Biochemist: The target is a bacterial protein described as an ArsR-family-like response regulator: MNTIKTQQFAKLLKALSGEIRLNIISYLASGEKCVCHIYKYFKLPQNLVSHHLGILRGSGLIKDRKEGKWVYYSLNERNIEKVTIFLQEIVQKKGEEKEEDSC

Our starting design is a 90-residue minibinder: HNITMEELVQILGNLIENRPDEEKLLELAEKVVEIASRNPIFAKIAKIFVEDVESLDDVFDMVITLSYEFAKNGASEEDFQELARLLASY

A model of the two together, with the target as the first chain:
Amino acid sequence: MNTIKTQQFAKLLKALSGEIRLNIISYLASGEKCVCHIYKYFKLPQNLVSHHLGILRGSGLIKDRKEGKWVYYSLNERNIEKVTIFLQEIVQKKGEEKEEDSC
Amino acid sequence: HNITMEELVQILGNLIENRPDEEKLLELAEKVVEIASRNPIFAKIAKIFVEDVESLDDVFDMVITLSYEFAKNGASEEDFQELARLLASY
């Protein structure tokens, strides 16, 4: 089982923080998109969208593919799955084992 | 004159094109956090960003992301205008 440590999970959550980045992830859920379609889909300045695409790519939550002059983005499904697995482990741990760390 | 949300978004775009130097960025970030923290939900969000800062790039992303989210979902009109004018001054 490939379990994300709390620090790694926090970095993934930070990358998912904010309406713009969540909307990009949601838009990419339907499949790979050309960057020009991403820019047209959002009614935001291109450099603001590009900033957020950079954060998501740097986090590993999305990946790019270049084909000639065209750039395409898609979800990195394995890294998205790591977030889901971590959340599932928290829920299972609470229901199955002793209580958490004592202070 | 009241700054609109569309104008705020343009101001954020301009900041990305003309990113403040380290001293100005840290000053701006402190003020953005202060304004956003006036909404209790956003105070908690801002704390998460601040606690996870590891680089100037993190600070810059916090300014861009927190400003947008607070302006859209957490700001009174007065705080919106104060935030927008602050961002425009950098």

Where does it sit?

Structural biologist: Its helices 1, 3 and 4 face two stretches of the target, around K14 to R21 and L44 to I55. Every structure and binding outcome here is computed rather than measured. Each mutant is compared with the template, meaning the best design so far.

Biochemist: Does binding survive the binder swaps Q10→K/D52→Y/F60→N intact?

Structural biologist: No, it is predicted to weaken sharply. In the template, Q10 grazes target P45, D52 touches target K14 and hydrogen-bonds to it through the backbone, and F60 rests on target H51. Losing that aromatic packing may hurt, but the mutant has no reliable pose, and the swaps can't be separated.

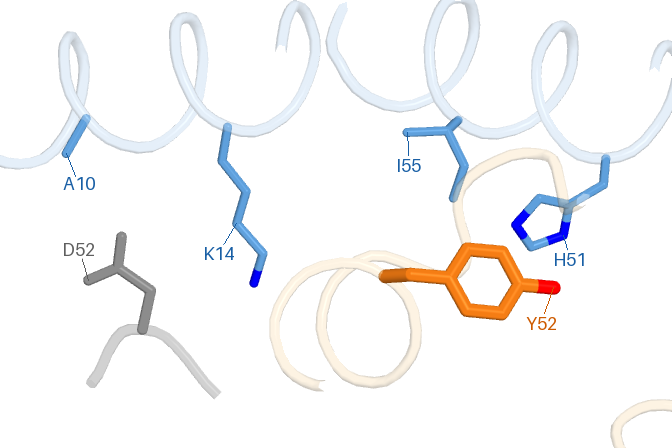
D52→Y overlaid on the template's pose, with the old side chain gray, the new one orange, and target A10, K14, H51 and I55 blue. Each close-up shows one of several predicted models, with close polar atoms joined by dashes; the text counts only contacts that most of the models share.

Biochemist: Could D52→M give a tighter hold?

Structural biologist: No, the modelled hold stays similar. This helix 3 methionine keeps both contacts with target K14, as a backbone bond needs no particular side chain. Added packing against target A10 brings no clear benefit, so the template stands.

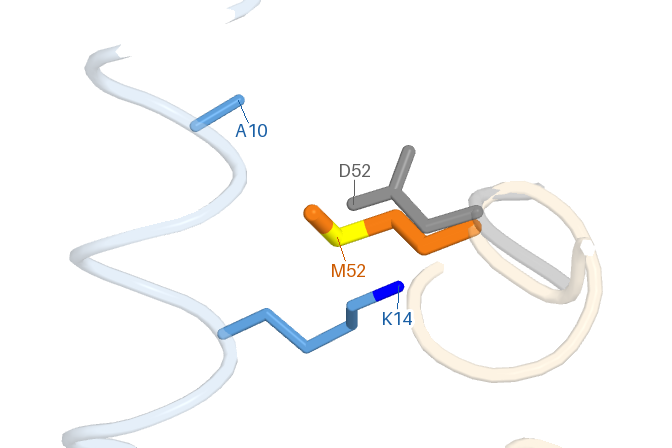
D52→M beside target A10 and K14.

Biochemist: Is Y68→R likely to reinforce the interaction?

Structural biologist: No, the prediction has it badly undermined. Y68, on helix 4, lies against target I20, whereas the mutant can't be placed with confidence. A charged arginine presumably suits that hydrophobic neighbour less than a ring does.

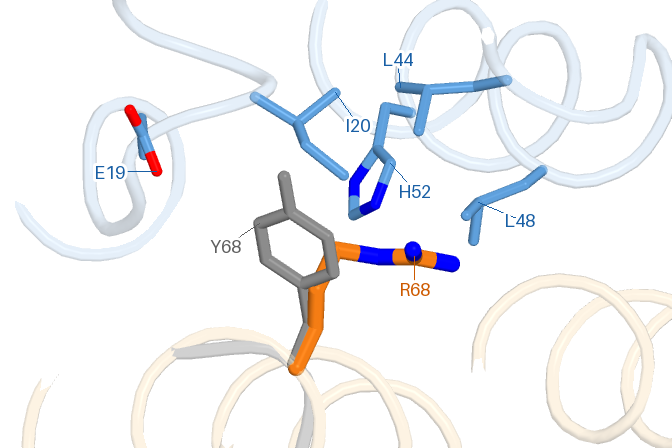
Y68→R overlaid on the template's pose, with target E19, I20, L44, L48 and H52.

Biochemist: Is D61→V/I64→N/E69→H worth synthesizing for tighter binding?

Structural biologist: No, it is expected to bind far worse. On helix 4, D61 salt-bridges target R21 and hydrogen-bonds to target H51, I64 packs against that histidine, and E69 bonds to target E19's backbone. No convincing pose remains. Valine can't supply aspartate's polar bonds, though any of the swaps could contribute.

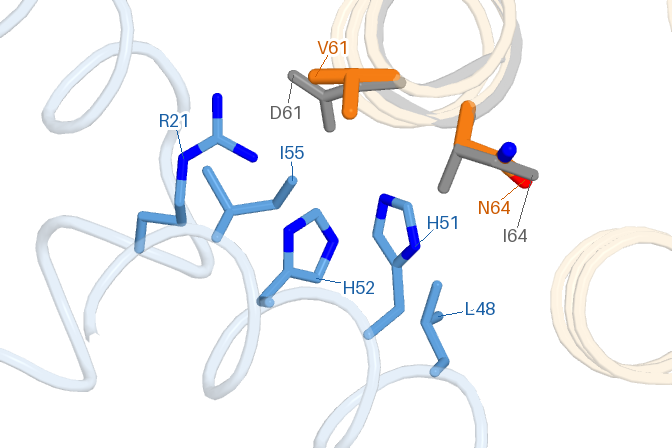
D61→V/I64→N overlaid on the template's pose, with target R21, L48, H51, H52 and I55.

Biochemist: Imagine the template with only V9→E/D52→M. How would its affinity compare?

Structural biologist: Predicted affinity is higher, and this becomes the template. E9, on helix 1, lies against target L44 and P45 just as valine does, while M52 keeps the contacts with target K14. Since D52→M alone is neutral, the glutamate probably drives the gain, although the contacts don't show why.

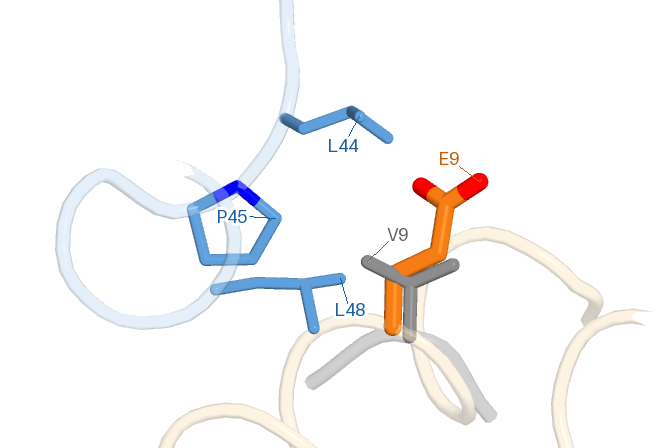
V9→E beside target L44, P45 and L48.

Biochemist: Is E9→D predicted to bind more strongly?

Structural biologist: No, far more weakly, with no dependable pose. Aspartate keeps the charge but holds it closer to the backbone, which may sit poorly against the nonpolar target residues L44 and P45.

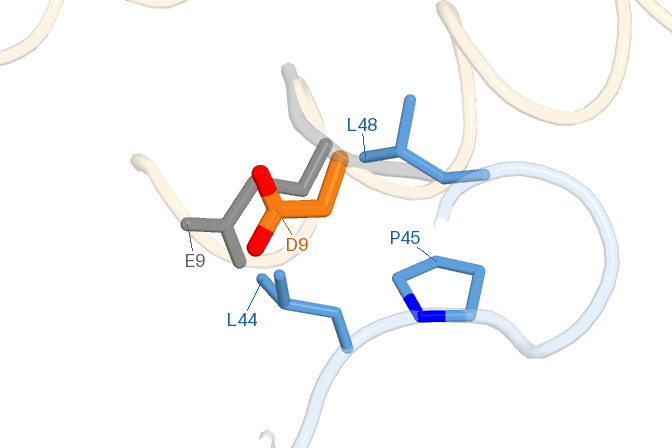
E9→D beside target L44, P45 and L48.

Biochemist: Does binding come through E9→V/I16→L/T65→Q intact?

Structural biologist: No, modelled binding falls steeply, and the pose becomes uncertain. Valine undoes the apparent gain at position 9. Leucine reshapes a helix 1 side chain nestled against target N47, L48 and H51, and glutamine lengthens one that skims target S17, G18, R21 and H52. Either might fit poorly.

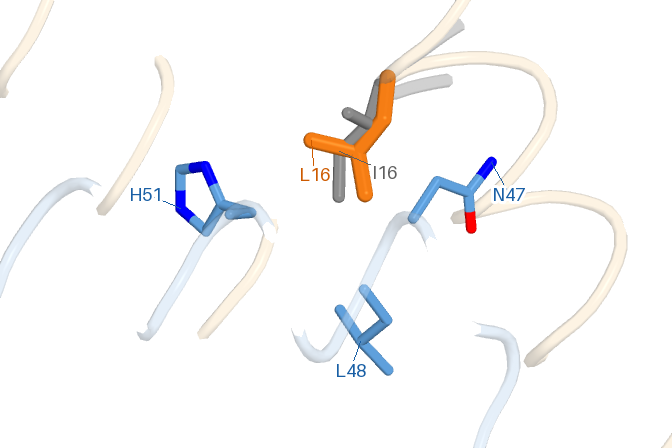
I16→L beside target N47, L48 and H51.

Biochemist: Could I16→V/F49→I/D61→I tighten the hold?

Structural biologist: No, the computed hold is much looser, without a trustworthy pose. Valine trims the side chain facing target L48, and F49 only brushes target S17 to begin with. I suspect the loss of D61's bonds to target R21 and H51, but that swap isn't isolated.

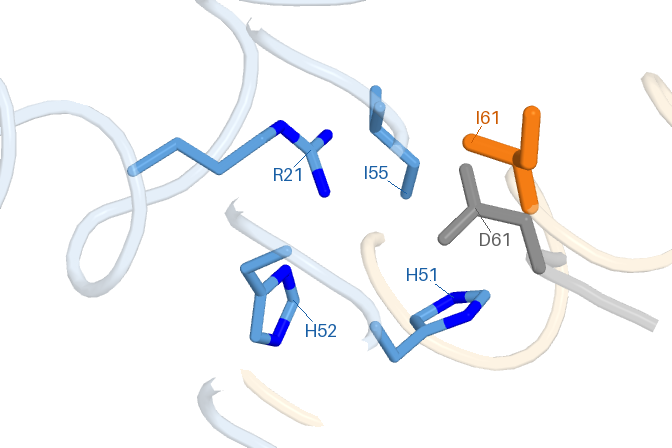
D61→I beside target R21, H51, H52 and I55.

Biochemist: Is the interaction likely to be reinforced by F49→K?

Structural biologist: Yes, greatly, by prediction, and this becomes the template. Where phenylalanine hardly reaches target S17, the helix 3 lysine hydrogen-bonds to both its side chain and its backbone, suggesting that this loop welcomes a donor. Elsewhere, binder E54 gains a salt bridge to target K14, and binder N73 a hydrogen bond to target E19. Binder I16 and E17 give up some contact with target N47.

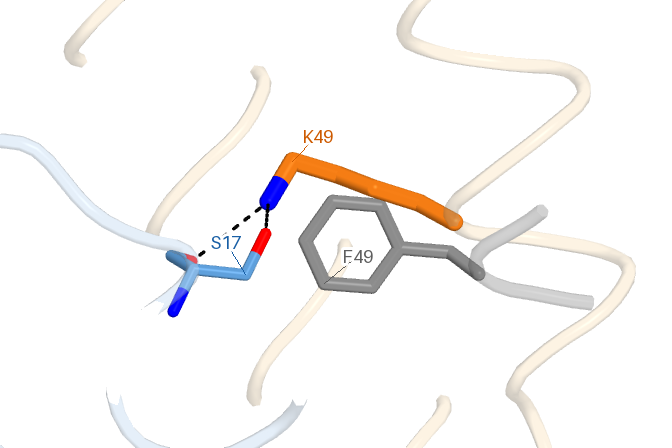
F49→K beside target S17.

Biochemist: Would F60→R/D61→N/E69→K be worth making for tighter binding?

Structural biologist: No, expected binding is far worse, with no settled pose. The swaps remove the ring on target H51, the charge paired with target R21, and the acceptor for target E19's backbone. A more positive helix 4 may also repel that arginine.

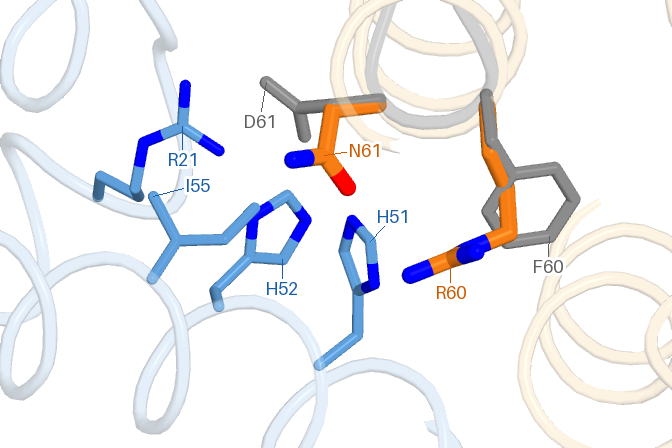
F60→R/D61→N overlaid on the template's pose, with target R21, H51, H52 and I55.

Biochemist: Suppose the only differences are E9→A/E17→L/E69→D. How does affinity compare?

Structural biologist: It is computed to be higher, so all three enter the template. A9 keeps target P45 but loses L44, and L17 just grazes target N47, against which binder I16 packs again. D69 retains the bond to target E19's backbone, despite lying near its negative charge. These contacts don't single out a cause.

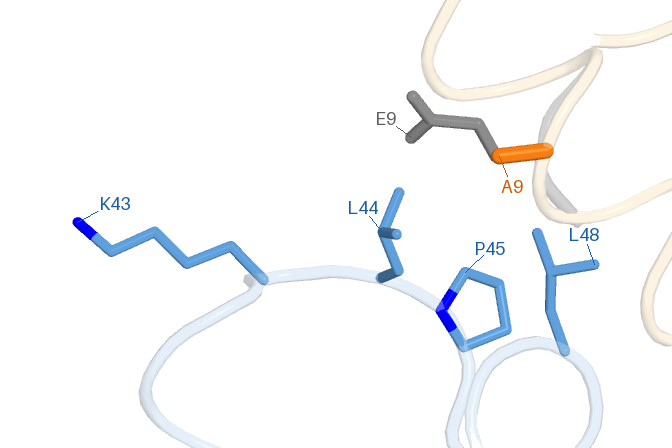
E9→A beside target K43, L44, P45 and L48.

Biochemist: Is G13→E/T65→R predicted to bind more strongly?

Structural biologist: No, much more weakly. G13's backbone, in helix 1, hydrogen-bonds to target N47, and T65 bonds to target R21. The mutant has no credible placement. Both larger side chains could crowd the interface, and arginine would bring like charges together.

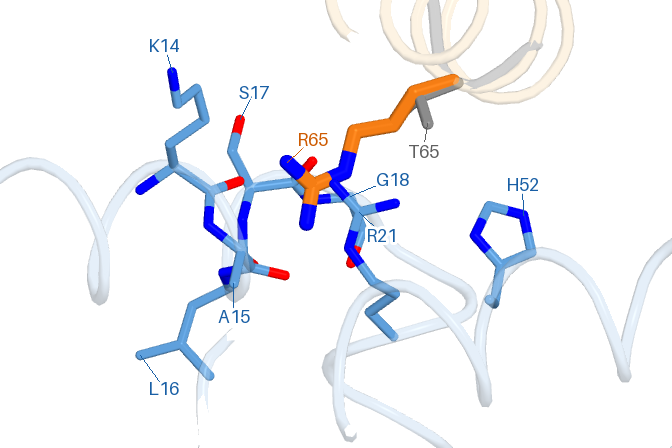
T65→R overlaid on the template's pose, with target K14 through G18, R21 and H52.

Biochemist: Does binding survive Q10→F/K72→Y intact?

Structural biologist: No, it weakens in the model. F10 touches target P45 as glutamine does. On helix 4, Y72 still leans on target E19 but lacks lysine's salt bridge, which seems the likelier cost.

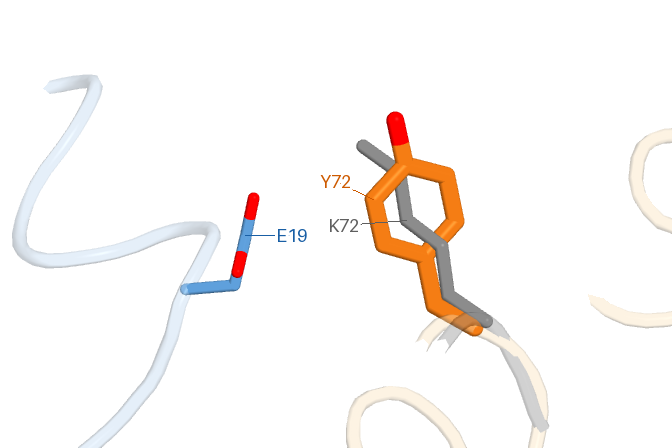
K72→Y beside target E19.

Biochemist: Could L17→E/N73→I give a tighter hold?

Structural biologist: No, the predicted hold is looser. E17 gains packing and a hydrogen bond with target N47, but I73 loses asparagine's bond to target E19 and finds no lasting contact. That loss may outweigh the gain, or leucine may simply suit position 17 better.

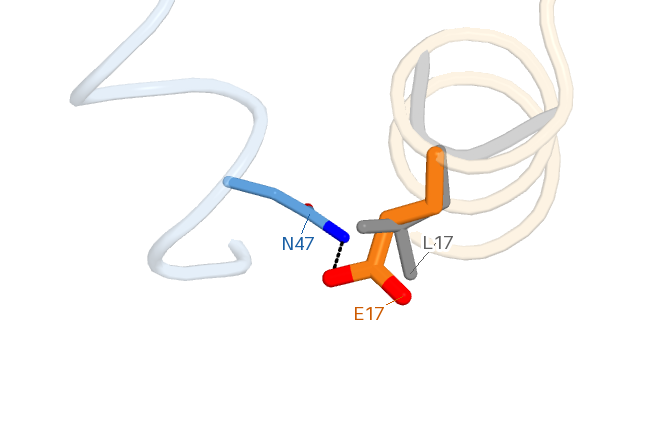
L17→E beside target N47.

Biochemist: Is I16→S likely to reinforce the interaction?

Structural biologist: No, the prediction leaves it about as is, and the template keeps isoleucine. Serine touches target H51 but gives up N47 and L48. Binder L12 now packs against target L48, perhaps compensating.

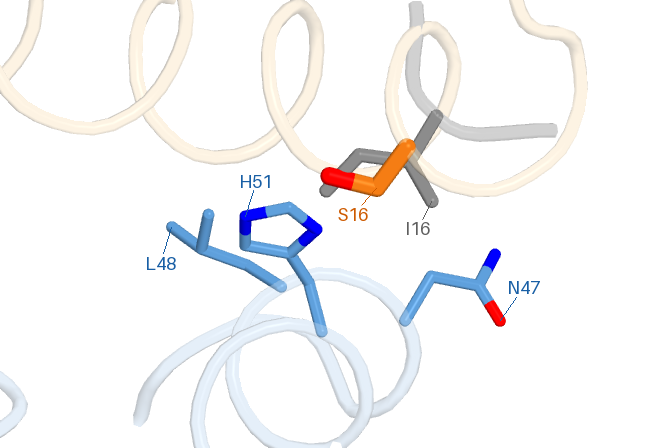
I16→S beside target N47, L48 and H51.

Biochemist: Is E54→P/D69→M worth synthesizing for tighter binding?

Structural biologist: No, it is predicted to bind far worse. Proline in the binder's loop loses the salt bridge to target K14, and methionine loses the bond to target E19's backbone. Both make only glancing contact. Removing the like charge near that glutamate apparently can't make up for this.

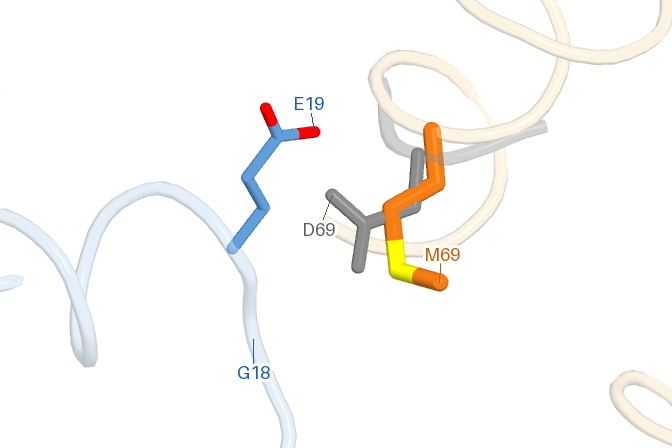
D69→M beside target G18 and E19.

Biochemist: Which design comes out best?

Structural biologist: The one carrying V9→A/E17→L/F49→K/D52→M/E69→D. It has a confidently modelled interface and is predicted to bind far better than the start: HNITMEELAQILGNLILNRPDEEKLLELAEKVVEIASRNPIFAKIAKIKVEMVESLDDVFDMVITLSYDFAKNGASEEDFQELARLLASY

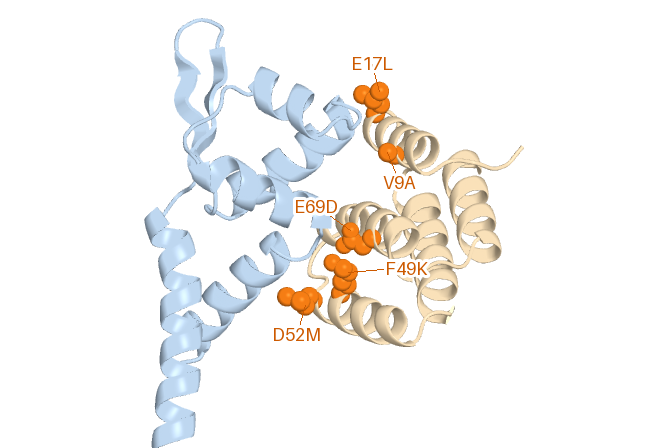
The final complex, with the target pale blue, the binder pale orange, and side chains that differ from the start as orange spheres.

Biochemist: So what does this target want from a binder?

Structural biologist: The predictions favor polar partners along its K14 to R21 stretch, most clearly a lysine at binder position 49 for target S17. The best design also offers acidic E54 and D58 to target K14, D61 and T65 to target R21, and D69, K72 and N73 to target E19, though none of those is changed alone. For packing, the models favor aromatic Y68 on target I20, hydrophobic F60 and I64 on target H51, and glycine at 13 beside target N47.

Binder position 16 tolerates serine, and 52 takes aspartate or methionine. The predictions argue against aspartate at 9 and arginine at 68. Less certainly, because those swaps come in groups, they also discourage bulk at 13 and 65 and removing the acids at 54, 61 and 69.